A binder for this bacterial thioesterase domain-containing protein faces a mixed surface, where oily helical side chains lie beside charged groups and exposed backbone. It has to cover the greasy parts without stranding polar atoms away from water. The binder here is a nanobody, numbered sequentially along its chain. All structures and binding effects described are computed predictions, not measurements.

Target sequence: MLQLFEKHQIIYFFMLKSSLSINVAWGHCDPANIVFYPNYFIWFDQSSHLLFDKAGANMSSLMKEFGVVGLPIVDAHSEFLAPSSYGDMIEVTSWVSEWRDKTLITSHEIHNKGRLAVKGTEVRIWAKPHPEDPNRLQGQSIPDSLRSRFEG

Starting nanobody, the first working design: EVQLVESGGGLVQPGGSLRLSCAASGFTSDLKFGAWFRQAPGKEREGVSGINLEYGRLYYADSVKGRFTISSDNAKNTVYLQMNSLRPEDTAVYYCARARFRYGRSSPPDVIAYWGKGTLVTVSS

A model of the two together, with the target as the first chain:
Amino acid sequence: MLQLFEKHQIIYFFMLKSSLSINVAWGHCDPANIVFYPNYFIWFDQSSHLLFDKAGANMSSLMKEFGVVGLPIVDAHSEFLAPSSYGDMIEVTSWVSEWRDKTLITSHEIHNKGRLAVKGTEVRIWAKPHPEDPNRLQGQSIPDSLRSRFEG
Amino acid sequence: EVQLVESGGGLVQPGGSLRLSCAASGFTSDLKFGAWFRQAPGKEREGVSGINLEYGRLYYADSVKGRFTISSDNAKNTVYLQMNSLRPEDTAVYYCARARFRYGRSSPPDVIAYWGKGTLVTVSS
């Protein structure tokens, strides 16, 4: 019991996270004067790039270092719990919540004045160009050397 | 087999400073995380500061940022916590830890961790 609690605290403390502050601008909003929802996905992506930069695994450099095309998204999901409006300052926090063999899940939270407003997840695949079809991708096992960079 | 020994605790007045040391012995080469946790009376243990000994990345709880500095001396296998501008709410038993993650193919990693016995820090007039 106590040992499990301590393990969770170490994971939480050392899990690498990114943080992106957004001042909601006029142009981010729809006619209802709340954030036009696709902007949340833009911000998830920006925050994901910050996360990978922090890890020393810049997404634009992955082909050179690992021979992969990057981390294409194969699934994306969001829950919109509260709106945000023009003039709000919101905080996007991102981390890798799950490592699978060939995929990883980035998770996002957006807080508005301390209240959780949006949750998001993206499933990304570690992939190289397909050896037989240049228009297709082939998933590859994620190397431990990548995973270890996100241990904070 | 792995042993961690904290030292440097004591009684200090508010605004004062202390430097904690955590000397590790045994086979520690794969324990790339160093950390300080603290536990005040009646409270749960909380993380204070951490260091990734491989990459040198530093971590601080918000309550100690700007006041505490973590560092290491790899030749002495020792992690330090410099605590400045101490406040009564910093009073706690401070524990050092050395840890690594153990990865599977999915799920959050497991943690392999070793803890010291703790050193008491009291901040009082």

## Trial 1: positions 35 and 50

Q: What do A35W in CDR1 and G50F in CDR2 do together?

A: The pair ranks worse, and no reliable pose emerges. The binder's Ala35 originally rests against target Phe14, while Gly50 only grazes target Phe13 and Phe14. Two large rings may overcrowd this space, but neither can be blamed individually.

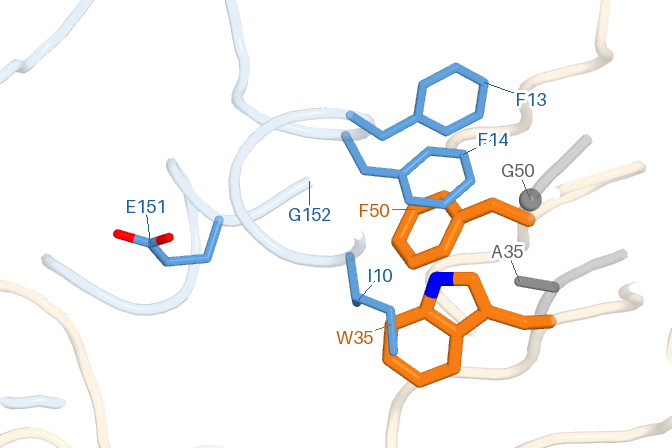
A35W and G50F near target Phe13 and Phe14, with old side chains gray, new ones orange and target residues blue. These views use one predicted model apiece and draw its polar contacts as dashes; the description keeps to bonds found in a majority of the models.

## Trial 2: positions 103 and 105

Q: How do Y103E and R105T in CDR3 fare?

A: They are predicted to be neutral and are not kept. The binder gives up Tyr103's packing on target Arg147 and Glu151, along with Arg105's salt bridge to target Asp101. Glu103 finds no stable partner and Thr105 merely brushes Arg147, so the old contacts appear dispensable.

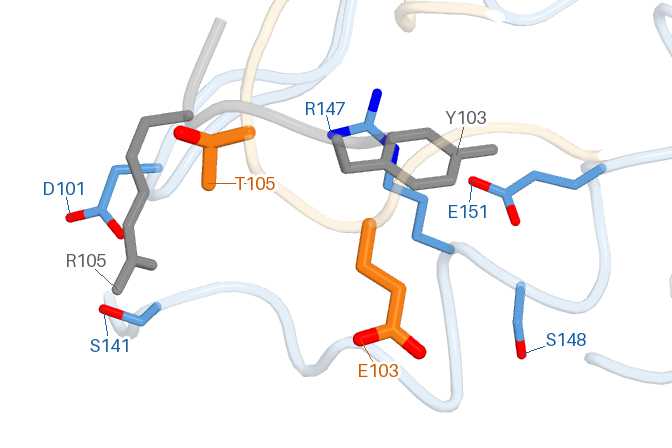
Y103E and R105T with target Asp101, Arg147 and Glu151.

## Trial 3: position 50

Q: What follows from G50D in CDR2?

A: It is disfavored by the calculation, again without a dependable pose. Aspartate would bring charge and bulk beside target Phe13 and Phe14. Both replacements of Gly50 are consistent with limited room, though the uncertain structures leave this tentative.

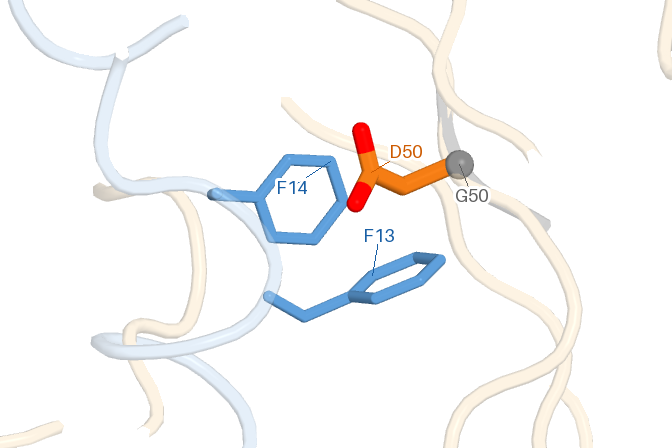
G50D laid onto the earlier design's pose, beside target Phe13 and Phe14.

## Trial 4: position 99

Q: What is the effect of A99I in CDR3?

A: It is predicted to strengthen binding and enters the working design. Alanine scarcely reaches target Ile10, whereas isoleucine packs against Ile10 and Phe14. The binder's Phe101 also gains contact with Ile10. Covering more hydrophobic surface plausibly outweighs the framework packing lost at target Glu6 and Gln9.

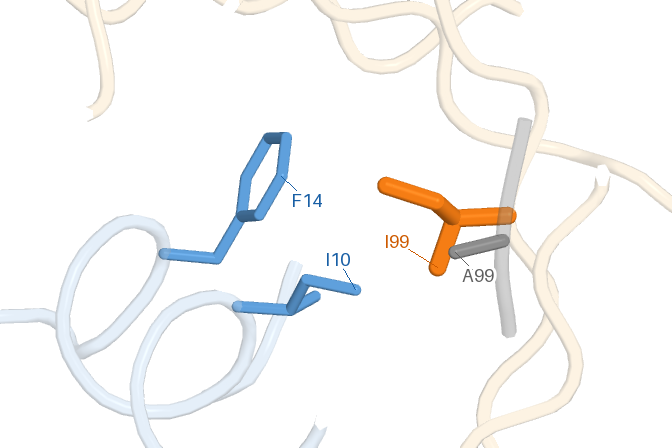
A99I with target Ile10 and Phe14.

## Trial 5: positions 33 and 103

Q: How does the design respond to F33I in CDR1 with Y103K in CDR3?

A: The modelled interaction gets stronger, and both substitutions are carried forward. Ile33 retains phenylalanine's contacts with target Phe14 and Gly152, while Lys103 abandons tyrosine's packing on target Asp144, Arg147, Ser148 and Glu151. In CDR2, Asn52 and Tyr59 gain packing on target Gly152, and Tyr55 on Arg149. That loop may settle more snugly, but the credit cannot be divided between the substitutions.

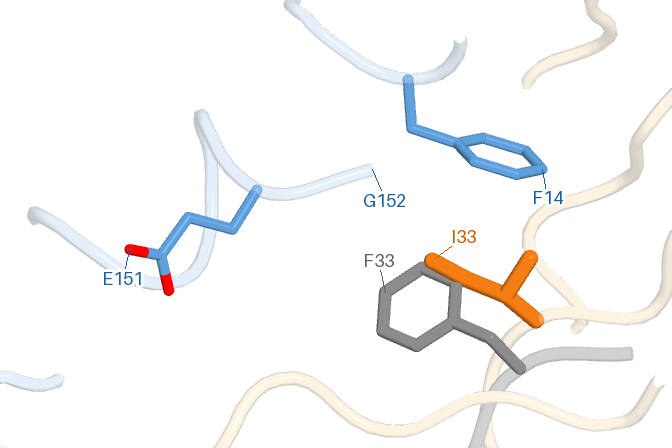
F33I with target Phe14, Glu151 and Gly152.

## Trial 6: position 55

Q: What does Y55L do in CDR2?

A: The ranking is essentially unchanged, so Tyr55 stays. Its ring lies against target Arg149, which leucine hardly reaches. Either this contact contributes little, or renewed packing of binder Phe101 on target Ile10 compensates.

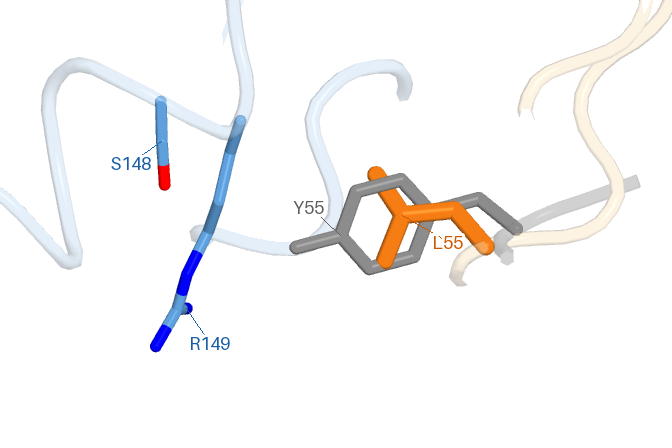
Y55L with target Ser148 and Arg149.

## Trial 7: positions 52 and 109

Q: What happens with N52Y in CDR2 and P109N in CDR3?

A: The combination is predicted to be strongly deleterious. Asn52 hydrogen-bonds to the backbone of target Gly152; tyrosine bonds to that of Glu151 instead. Asn109 loses proline's packing on Glu151. The pose shifts, and binder Arg57 and Tyr59 lose bonds to the backbone of target Lys54 and Gly152, respectively. This trial alone cannot separate the two substitutions.

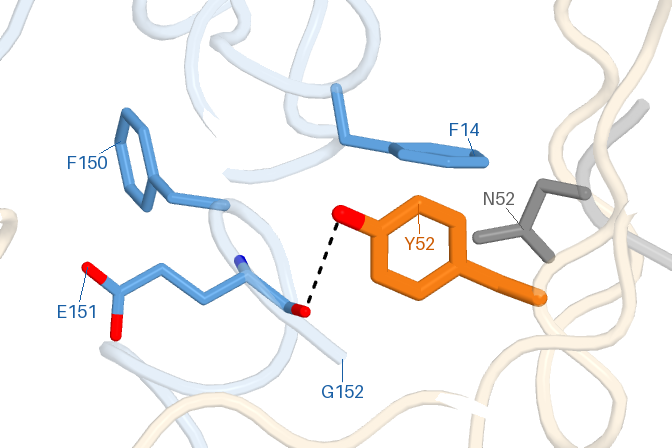
N52Y with target Phe14, Glu151 and Gly152.

## Trial 8: position 57

Q: How does R57T in CDR2 affect the design?

A: It is predicted to weaken binding greatly. Arginine packs on target Leu16 and hydrogen-bonds to the backbone of Lys54, Arg149 and Gly152. The much shorter threonine makes only glancing contacts, and binder Asn52 and Tyr59 also lose their bonds to Gly152. Arginine's reach and multiple donors seem to organize a shared network.

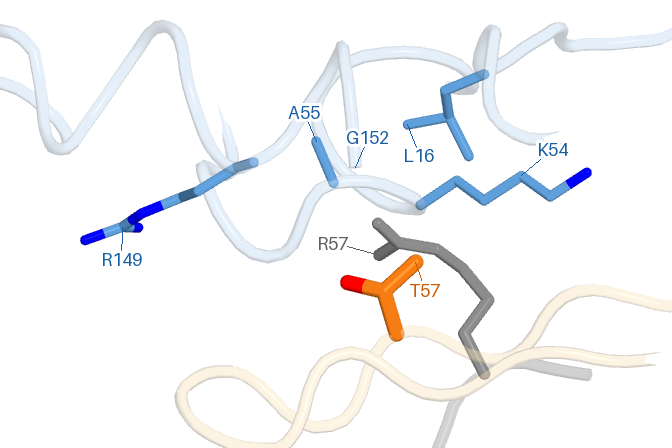
R57T with target Leu16, Lys54, Arg149 and Gly152.

## Trial 9: positions 99 and 101

Q: Where do I99N and F101M in CDR3 leave the design?

A: It ranks worse. Polar Asn99 largely lets go of target Ile10. Met101 keeps phenylalanine's contact with target Glu151 but loses Ile11 and Phe14. Poorer coverage of the oily patch is a likely cause, although each substitution's share is unknown.

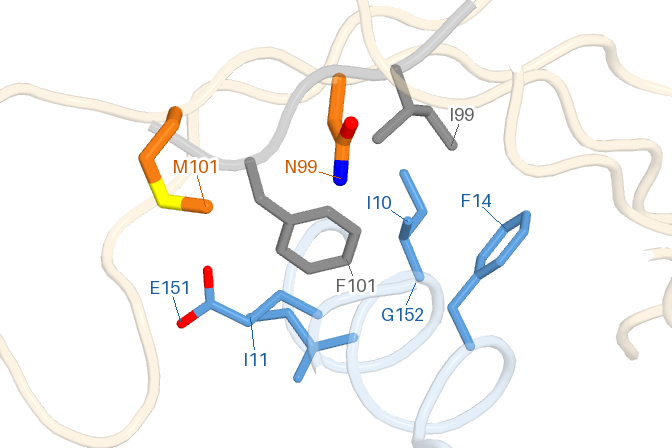
I99N and F101M with target Ile10, Ile11, Phe14 and Glu151.

## Trial 10: position 52

Q: What does N52Y in CDR2 do by itself?

A: The modelled interaction gets much weaker. Tyrosine still touches target Gly152 but lacks asparagine's backbone hydrogen bond. Binder Tyr59 loses its hold on Gly152, and Arg57 its bond to target Lys54. Those neighboring bonds also vanish in trial 7, suggesting that the bulky ring disturbs the network even with Pro109 intact.

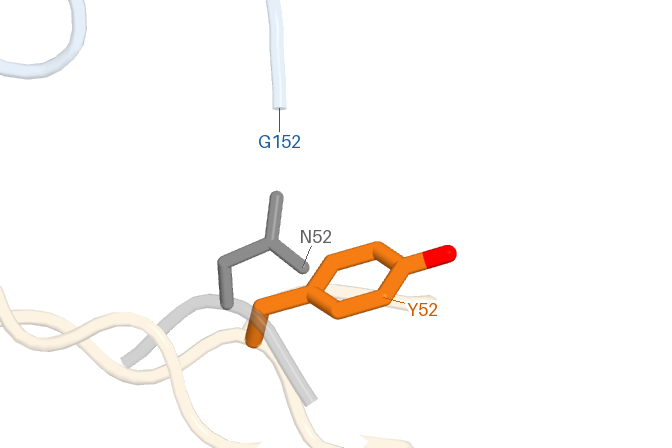
N52Y beside target Gly152.

## Trial 11: position 101

Q: What comes of F101R in CDR3?

A: It is disfavored by the calculation. Arginine forms salt bridges with target Asp144 and Glu151 but gives up packing on Ile11 and Phe14. It also approaches the like-charged target Arg147, while binder Arg102 nears target Lys7. The new ion pairs apparently cannot repay the lost hydrophobic contact and possible repulsion.

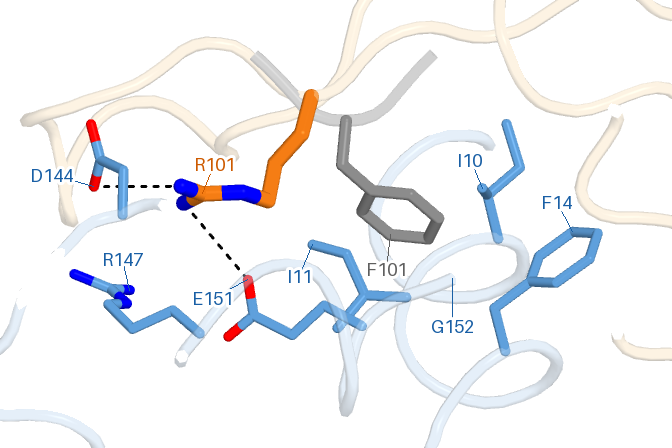
F101R with target Ile11, Phe14, Asp144, Arg147 and Glu151.

## Trial 12: positions 101 and 104

Q: How do F101G and G104Y in CDR3 perform?

A: Together they rank far worse. Gly101 has no side chain to cover target Ile11 and Phe14. Tyr104 packs on target Arg147 in place of glycine's backbone hydrogen bond, and binder Ser106 and Ser107 lose bonds to target Arg147 and Trp99, respectively. Both lost packing and an altered loop shape could contribute.

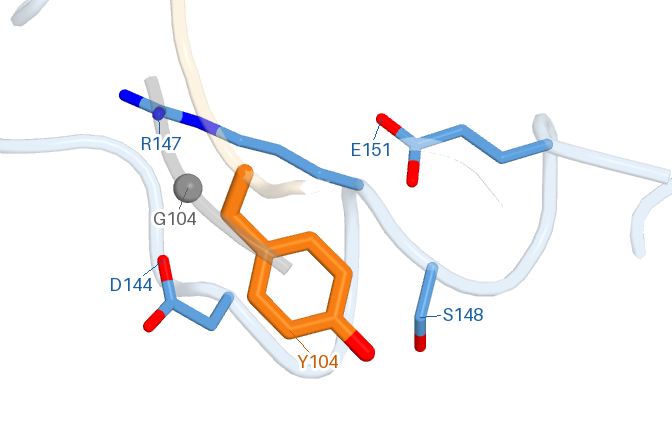
G104Y with target Asp144, Arg147, Ser148 and Glu151.

## Trial 13: position 103

Q: What results from K103R in CDR3?

A: It is predicted to be neutral, and Lys103 remains. Arginine packs against target Asp144 and Ser148, where lysine has no lasting contact. As in trial 2, contacts made from this position seem to count for little.

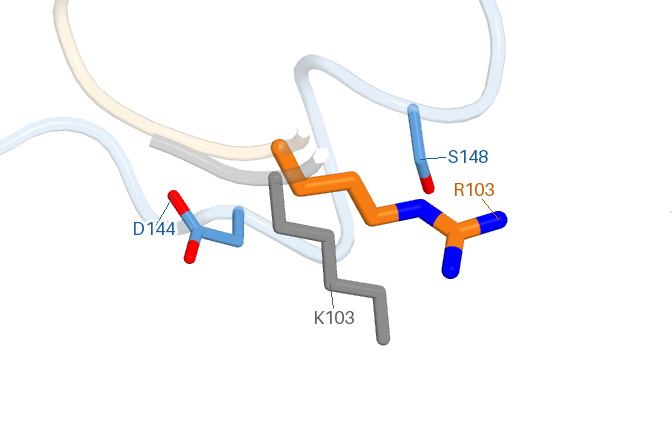
K103R with target Asp144 and Ser148.

## Trial 14: position 59

Q: How does Y59M in CDR2 turn out?

A: It is predicted to be deleterious. Methionine preserves packing on target Phe13 and Phe14 but loses tyrosine's packing and hydrogen bond at Gly152. Binder Asn52 also stops packing there. Tyrosine probably suits this spot by offering a ring to the phenylalanines and a hydroxyl to the backbone.

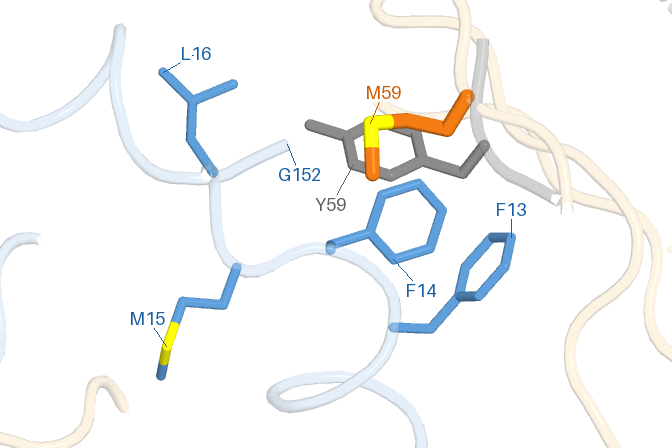
Y59M with target Phe13, Phe14 and Gly152.

## Trial 15: position 34

Q: What is the outcome of G34M in CDR1?

A: It is favored by the calculation and joins the working design. Neither residue touches the target consistently, so direct contacts do not explain the gain. In the framework, Phe37 gains packing on target Phe14 and Trp115 on Ile10, while Arg45 loses a backbone bond to target Gln9. Methionine may act by adjusting the nanobody's own packing.

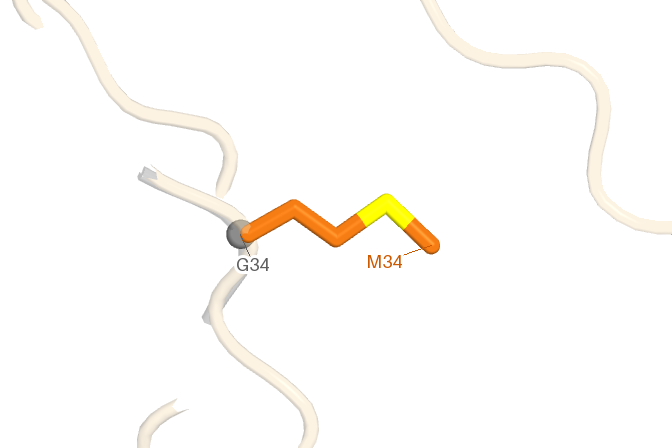
G34M, with no target residue close enough to be drawn.

## What the predictions favor

The best design carries F33I, G34M, A99I and Y103K. It ranks far better than the start, and its interface is predicted with confidence.

Final sequence: EVQLVESGGGLVQPGGSLRLSCAASGFTSDLKIMAWFRQAPGKEREGVSGINLEYGRLYYADSVKGRFTISSDNAKNTVYLQMNSLRPEDTAVYYCARIRFRKGRSSPPDVIAYWGKGTLVTVSS

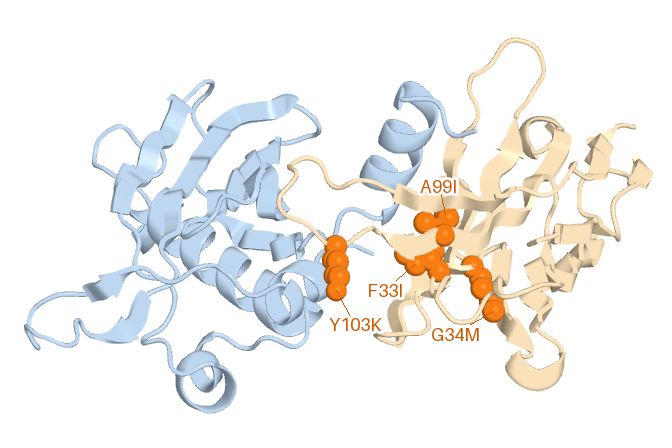
The final complex, with the target pale blue, the binder pale orange and side chains that differ from the start as orange spheres.

The predictions favor hydrophobic cover for target Ile10, Ile11 and Phe14, supplied by binder Ile99 and Phe101 with support from Ile33 and the framework. All variants replacing Phe101 rank worse, even one that adds salt bridges.

They also favor precise hydrogen bonding to the target backbone around Gly152. This calls for compact, polar Asn52, long, donor-rich Arg57, and Tyr59 with both its ring and its hydroxyl. Methionine is preferred to glycine at binder position 34, apparently indirectly, while positions 55, 103 and 105 look more tolerant.

The changes to avoid are added bulk at binder position 52, shortening Arg57, removing Tyr59's hydroxyl-bearing ring, and uncovering the oily patch. With less certainty, the predictions favor keeping Ala35, Gly50 and Gly104 small.